# Nanobody substitutions against a RelE/ParE family toxin

The target is a type II toxin-antitoxin system RelE/ParE family toxin from Bacteria.

Target sequence: MVFIESSRFSDRRRRYLDDDAFRSLQNLILMHPEQGRLIRGGRGLRKIRFAPSGRGKSGAFRVIYYLAVGESIIYLLDLYSKSDKDDLTPDEIKALAALIKP

Starting nanobody, numbered sequentially along the chain: QVQLVESGGGSAQPGGSLRLSCAVSGSISSFDFMGWFRQAPGKQRELVARIIIKYGTTNYADSVKGRFTISRDNGWNTVYLQSNSLKPEDSAVYYCNVAKINRVTLKQPRYWGQGTQVTVSS

This is the structural model for those sequences.
Amino acid sequence: MVFIESSRFSDRRRRYLDDDAFRSLQNLILMHPEQGRLIRGGRGLRKIRFAPSGRGKSGAFRVIYYLAVGESIIYLLDLYSKSDKDDLTPDEIKALAALIKP
Amino acid sequence: QVQLVESGGGSAQPGGSLRLSCAVSGSISSFDFMGWFRQAPGKQRELVARIIIKYGTTNYADSVKGRFTISRDNGWNTVYLQSNSLKPEDSAVYYCNVAKINRVTLKQPRYWGQGTQVTVSS
């Protein structure tokens, strides 16, 4: 199973996560790749909560990803802090889904 | 810039084998995927096998799993498709290709070789 990052995910990951935190996120997803909650209207996009070690839920992030089972790829599409953003809007969900399936 | 030239096509009997080669010249380091597609007359070009260049991970179409093996030499000078247990349904022009993922759009534009014909007699 291989991770492929969108440019948006990469930019935010470098801002918010050190290498150890990112490795922990990858391991979390790999443990049970289908564990992320399916997003309504996301056409298979999933959302998972991730809290880096040493932080409580108030320091948690939301990670948006797509599991491409037939390709053995996990697409990491977006990352945001709950303190900066509540939830994705329907238009944002539609835009992220269009990256995988237009 | 990259150039891809396929070879090793030809005729085979059912159950036979062919080894396709893709000679690579130029830089491959900027691409994400390398692989083989095929196109039979009147059909759409379809994925046969793929390598994810950064990781060496391989994927196969269901129709060729267990029969075909994609590989490459250490320097990416040649990429191979070992095609065993050939069937008449495998008859097609086989194309080597590379793709780069646009990380903003996630589209995968591909760059193609000229193709090599594989014909398996019925």
């Amino acid at each position: 199973m291989v991770f492929i990052e969108s440019s948006r995910f990469s930019d935010r990951r470098r801002r918010y996560l050190d290498d150890d935190a990112f490795r922990s996120l990858q391991n979390l997803i790999l443990m049970h790749p289908e564990q992320g909650r399916l997003i309504r209207g996301g056409r298979g996009l999933r959302k998972i909560r991730f809290a880096p070690s040493g932080r409580g839920k108030s320091g948690a992030f939301r990670v948006i990803y797509y599991l491409a089972v037939g390709e053995s790829i996990i697409y990491l599409l977006d990352l945001y802090s709950k303190s900066d953003k509540d939830d994705l809007t329907p238009d944002e969900i539609k835009a992220l889904a269009a990256l995988i399936k237009p | 810039q990259v150039q891809l030239v396929e070879s090793g096509g030809g005729s085979a009997q059912p159950g036979g084998s062919l080894r396709l080669s893709c000679a690579v010249s130029g830089s491959i380091s900027s691409f994400d995927f390398m692989g083989w597609f095929r196109q039979a007359p009147g059909k759409q070009r379809e994925l046969v096998a793929r390598i994810i260049i950064k990781y060496g991970t391989t994927n196969y179409a269901d129709s060729v799993k267990g029969r075909f093996t994609i590989s490459r030499d250490n320097g990416w000078n040649t990429v191979y498709l070992q095609s065993n247990s050939l069937k008449p349904e495998d008859s097609a022009v086989y194309y080597c290709n590379v793709a780069k993922i646009n990380r903003v759009t996630l589209k995968q534009p591909r760059y193609w070789g000229q193709g090599t014909q594989v014909t398996v007699s019925s």

Both the structures and the binding outcomes described here are computed by a model, not measured in a laboratory.

## 1. N59S/L106N

This variant shortens N59 in CDR2, the second binding loop, and makes L106 in CDR3, the third, polar. With the starting design as the baseline, the pair is predicted to lower affinity for the target. N59 hydrogen-bonds to the backbone of target E71 and packs against that residue, while L106 packs on target S6 and L99. The model finds no reliable placement for either replacement. Asparagine is probably a poor substitute for leucine beside greasy L99, but the two effects cannot be separated. The starting design stays the best.

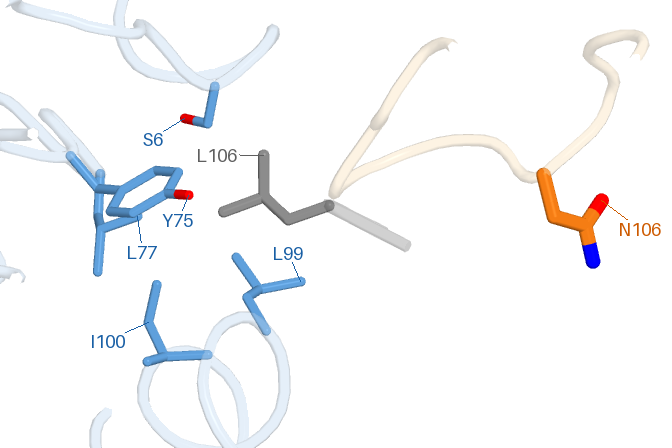
Close-up of L106N laid onto the earlier pose, with the old side chain gray, the new one orange, and target residues including S6, Y75 and L99 blue. Each close-up shows one of several predicted models, with close polar atoms joined by dashes; the text follows the consensus of the predictions, so the two can differ.

## 2. Q108K

This substitution puts a positive charge near the end of CDR3. From what the model says, Q108K likely enhances binding. Q108 only grazes target Y75; K108 hydrogen-bonds to Y75 and forms a salt bridge with target E71. Elsewhere, I52 gives up its packing on V2 and I101 its packing on I4. The new charge pairing plausibly outweighs those losses. Q108K is carried forward.

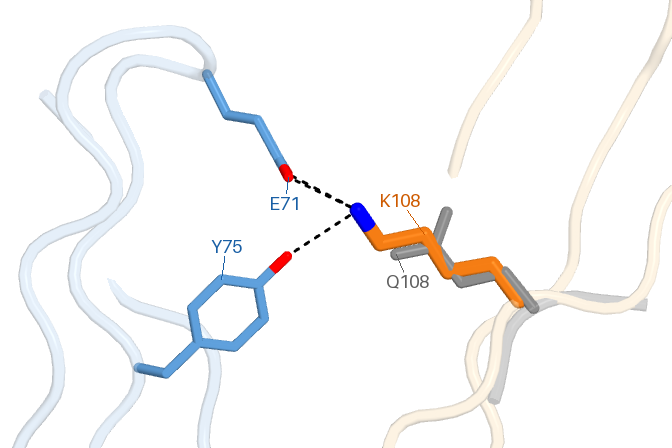
Close-up of Q108K beside target E71 and Y75.

## 3. N59M

Here the CDR2 asparagine becomes a longer, greasier methionine. Against the target, the N59M form is predicted to perform far worse than the best design so far. N59 now hydrogen-bonds to target S72, and the model offers no dependable position for M59. Methionine's side chain cannot replace that hydrogen bond in kind, which may account for part of the loss. N59 stays.

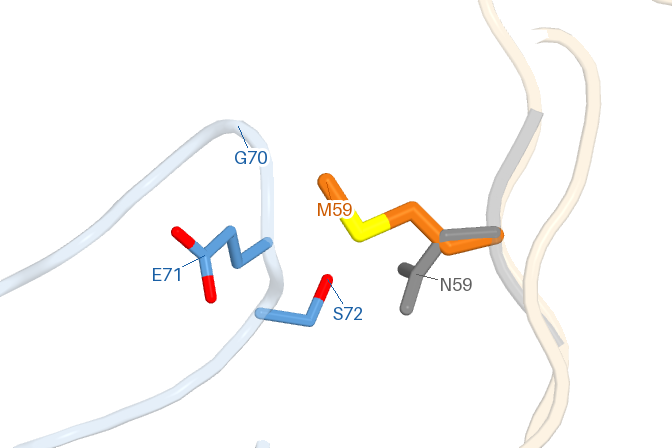
Close-up of N59M laid onto the earlier pose, near target G70, E71 and S72.

## 4. R103N

This substitution trades a long, charged CDR3 side chain for a short, neutral one. The R103N variant — drop; predicted to bind the target far worse. R103 packs on target S7 and also pairs with it backbone to backbone. Asparagine has a backbone too, so the likelier problem is the loss of arginine's length and charge, though the model does not place N103 well enough to show it. R103 stays.

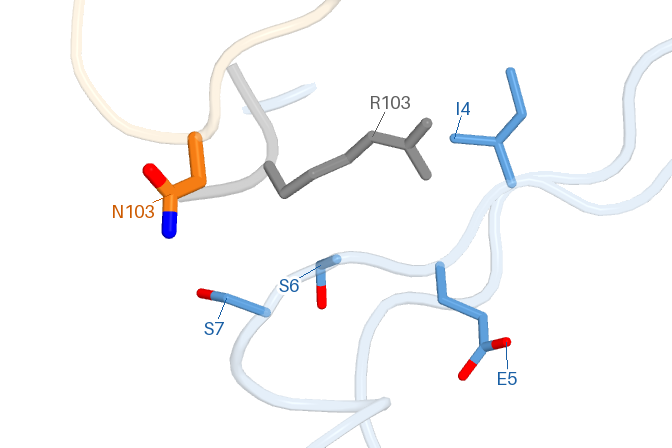
Close-up of R103N laid onto the earlier pose, near target I4, E5, S6 and S7.

## 5. V104N

Next door in CDR3, a small greasy valine becomes polar asparagine. On the model's prediction, I'd call V104N a heavy loser for binding the target. V104 makes only light contact with target S7 and L99, and N104 has no trustworthy placement. Polarity near L99 may be unwelcome, but contacts this slight do not explain so large a drop. V104 stays.

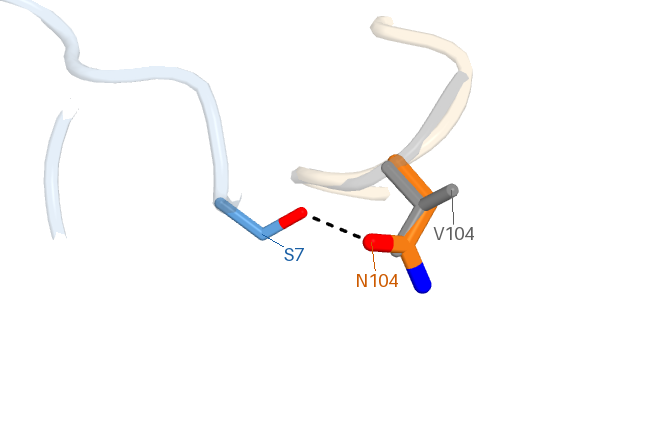
Close-up of V104N beside target S7.

## 6. Y55L

This CDR2 substitution keeps a greasy side chain but removes the aromatic ring. With the best design so far as the baseline, Y55L is predicted to lower affinity for the target by a wide margin. Y55 packs on target V2, whereas L55 cannot be placed with confidence. Leucine is smaller and lacks the broad, flat ring, so it probably covers V2 less well. Y55 stays.

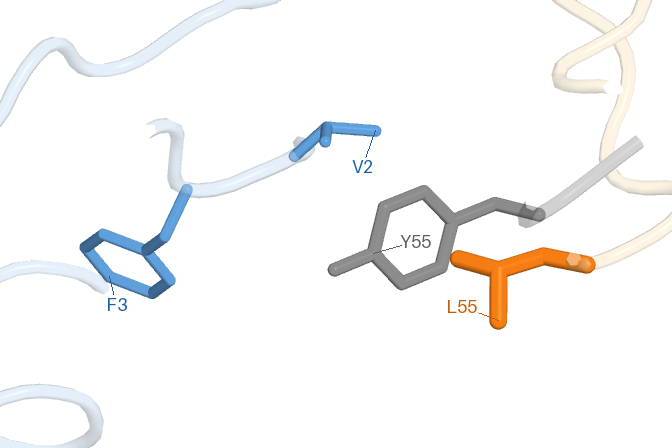
Close-up of Y55L beside target V2 and F3.

## 7. R50S/I101E

This variant removes a positive charge from CDR2 and adds a negative one to CDR3. From what the model says, R50S/I101E likely diminishes binding severely. R50 packs on target E71, forms a salt bridge with it and hydrogen-bonds to its backbone; I101 lightly touches target I4 and Y75. Neither new residue has a settled position. Serine cannot make the salt bridge, and glutamate is a poor match for greasy I4, but the share of each is unknown. Both original residues stay.

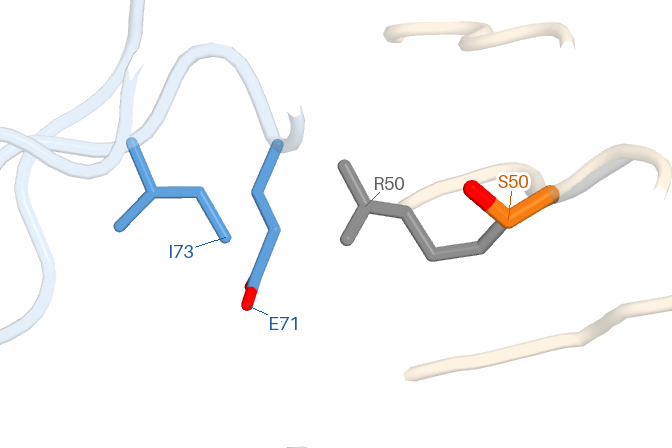
Close-up of R50S laid onto the earlier pose, near target E71 and I73.

## 8. I52N

A greasy CDR2 residue becomes polar in this variant. Against the target, the I52N form is predicted to perform far worse than the best design so far. I52 packs on target I73, and the model gives no clear position for N52. Asparagine is polar throughout its side chain, so it likely makes a weak partner for isoleucine. I52 stays.

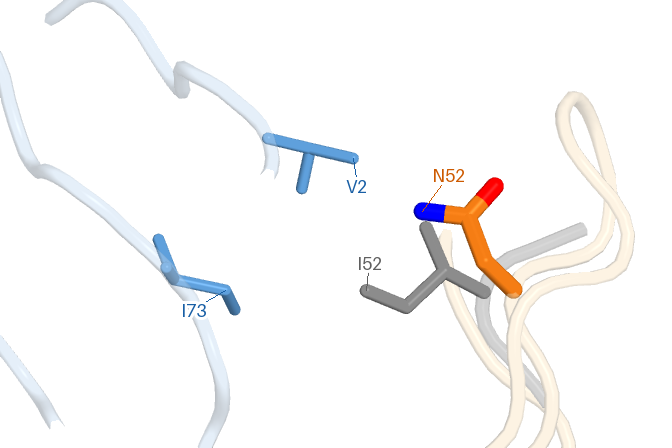
Close-up of I52N laid onto the earlier pose, near target V2 and I73.

## 9. V104L

Position 104 in CDR3 now receives a larger greasy side chain. The V104L variant — drop; predicted to bind the target worse. L104 does pack on target S7, where V104 only brushes S7 and L99. I52 also regains V2, and I101 regains I4. In exchange, F33 in CDR1, the first binding loop, loses I4, and N59 loses its hydrogen bond to S72. The extra bulk may gain local contact at the expense of the wider fit. V104 stays.

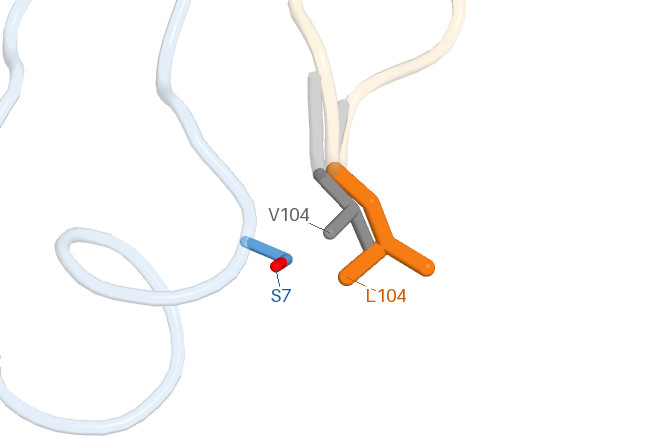
Close-up of V104L beside target S7.

## 10. P109D

Near the end of CDR3, a rigid proline becomes a negatively charged aspartate. On the model's prediction, I'd call P109D a winner for binding the target. Neither P109 nor D109 holds a steady contact with the target. Other residues shift: I52 trades target I73 for V2, I101 regains I4, and F33 loses I4. These exchanges do not clearly explain the gain. P109D is carried forward alongside Q108K.

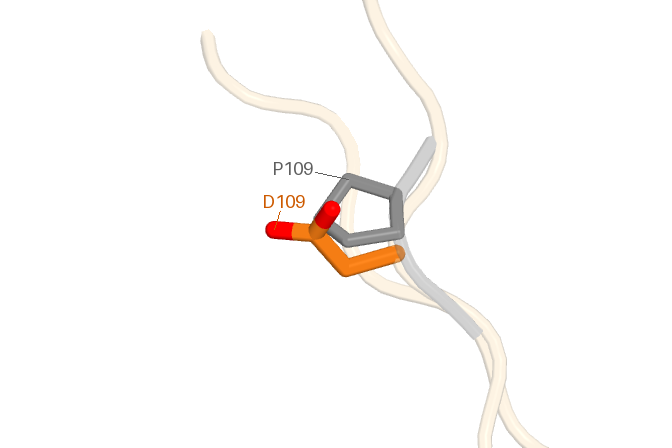
Close-up of P109D, with no target residue near enough to be drawn.

## 11. Y55T/R103L

This variant swaps the CDR2 tyrosine for small threonine and the CDR3 arginine for greasy leucine. With the best design so far as the baseline, the pair is predicted to lower affinity for the target greatly. Y55 packs on target V2; R103 packs on S7 and pairs with it through the backbone. Neither replacement is placed reliably. The result fits a need for the aromatic ring at 55 and for arginine's length or charge at 103, without showing which loss matters more. Both original residues stay.

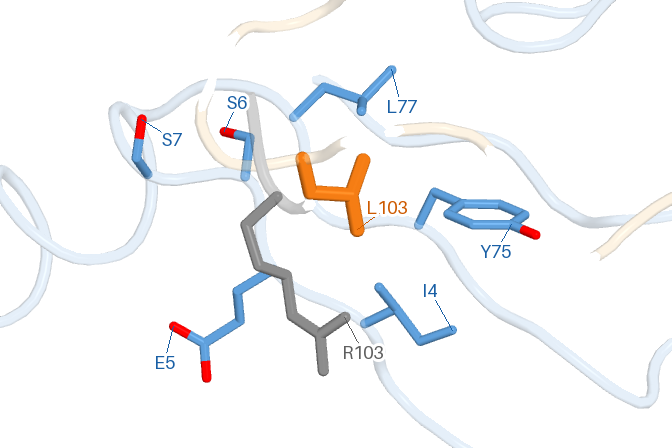
Close-up of R103L laid into the binding site, near target residues including I4, S7 and Y75.

## 12. I52T/V104I

Two modest changes come together here: threonine at 52 in CDR2 and isoleucine at 104 in CDR3. From what the model says, I52T/V104I likely enhances binding. T52 keeps the packing on target V2, and I104 keeps the light touch on S7 and L99, while Y55 loses its packing on V2. Unlike asparagine, threonine retains a methyl group that can sit against a greasy neighbor. That may be why position 52 tolerates it, but the contacts do not explain the improvement or assign it to either substitution. Both are carried forward.

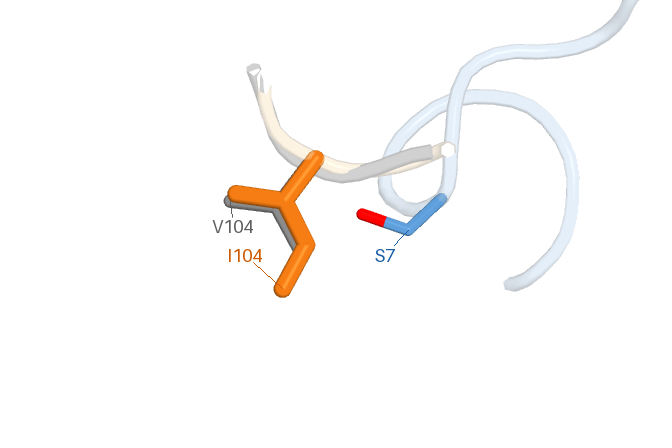
Close-up of V104I beside target S7.

## 13. K54R

This CDR2 substitution exchanges one positively charged side chain for another. Against the target, the K54R form is predicted to perform on a par with the best design so far. Neither K54 nor R54 makes a steady contact with the target. With the charge preserved and no contact at stake, little change is unsurprising. K54 stays.

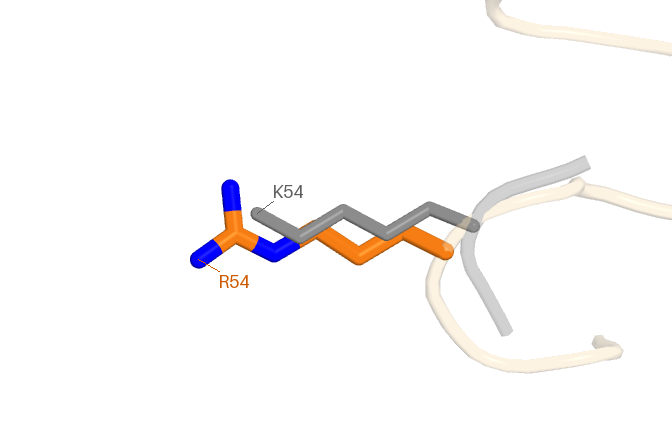
Close-up of K54R, with no target residue near enough to be drawn.

## 14. I104D

The isoleucine now at 104 in CDR3 becomes a negatively charged aspartate. The I104D variant — no gain, no loss, as far as the model predicts. I104 lightly touches target S7 and L99; D104 hydrogen-bonds to S7 instead. The new bond may simply offset the lost greasy contact. I104 stays.

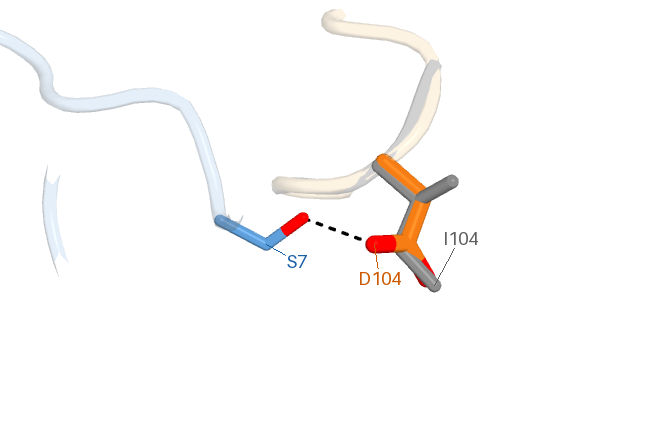
Close-up of I104D beside target S7.

## 15. N59M/K100R

Methionine returns at 59 in CDR2, now joined by a charge-preserving change at 100 in CDR3. On the model's prediction, I'd call N59M/K100R a winner for binding the target. In the current design, N59 barely touches target E71 and S72, whereas M59 packs on both. R100, like K100, has no steady contact. With no hydrogen bond from N59 left to lose, methionine's greater reach may now be useful. K100R was never tested alone, so its share remains open. Both substitutions are carried forward.

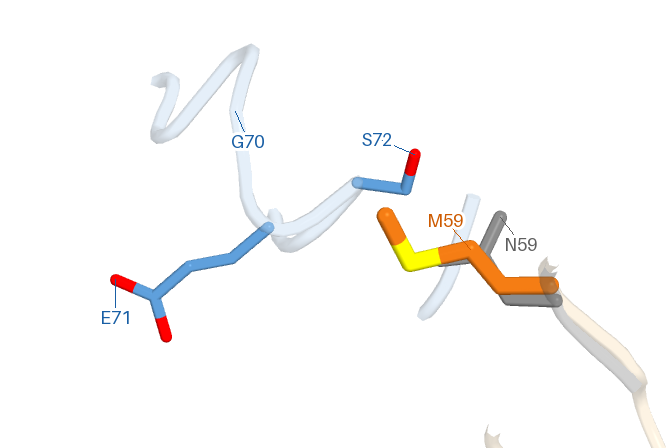
Close-up of N59M beside target G70, E71 and S72.

## 16. A99M

This substitution places a much larger greasy side chain at the start of CDR3. With the best design so far as the baseline, A99M is predicted to keep affinity for the target at baseline. Neither A99 nor M99 steadily contacts the target, although K108 loses its hydrogen bond to Y75. That loss has no visible cost in the prediction, and the contacts do not show why. A99 stays.

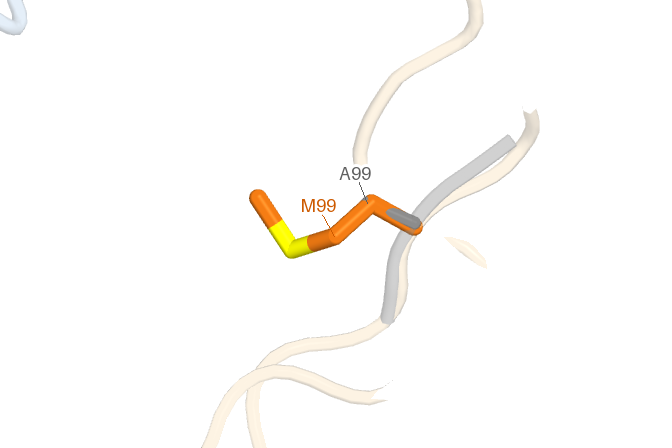
Close-up of A99M, with no target residue near enough to be drawn.

## The overall best design

The N59M/K100R variant finishes as the overall best, predicted to bind far better than the starting design. It also carries I52T, V104I, Q108K and P109D.

Final nanobody: QVQLVESGGGSAQPGGSLRLSCAVSGSISSFDFMGWFRQAPGKQRELVARITIKYGTTMYADSVKGRFTISRDNGWNTVYLQSNSLKPEDSAVYYCNVARINRITLKKDRYWGQGTQVTVSS

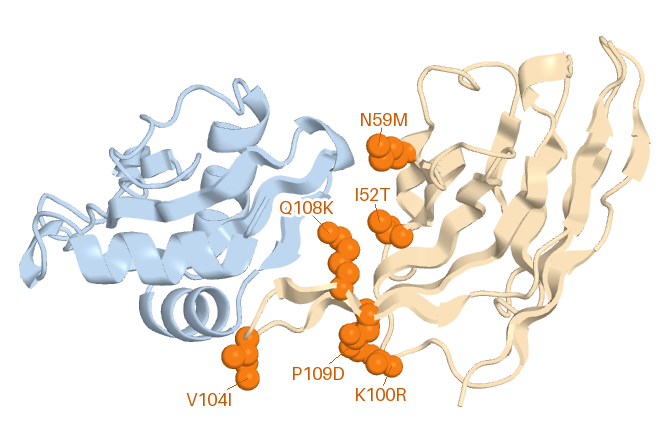
The whole final complex, with the target pale blue, the binder pale orange, and side chains that differ from the start shown as orange spheres.

## What this target wants from a binder

The predictions favor positive charge facing target E71. K108 supplies it with a salt bridge and also reaches Y75, while R50 hydrogen-bonds to the E71 backbone. Losing R50 coincides with a large predicted drop, though only alongside I101E.

Greasy contact matters around target V2, I4, I73 and L99. F33, I101 and L106 serve this surface, and the predictions give no support for a polar residue at 106 or an acidic one at 101, although each was tested only in a pair. Position 52 accepts threonine but not asparagine. An aromatic residue at 55 looks safest, since both leucine and threonine accompany large losses, even though Y55's own contact with V2 fades in the later design.

At 103, keep arginine: neither a short polar side chain nor a greasy one substitutes well. Positions 59 and 104 depend on the rest of the design. Methionine at 59 fails early and succeeds later in company. At 104, asparagine and leucine fare poorly in earlier designs, while isoleucine belongs to an improved pair and aspartate later matches it.

Finally, P109D is predicted to help without touching the target, so a contact list alone is an incomplete guide. The same substitution can merit another test once its surroundings change.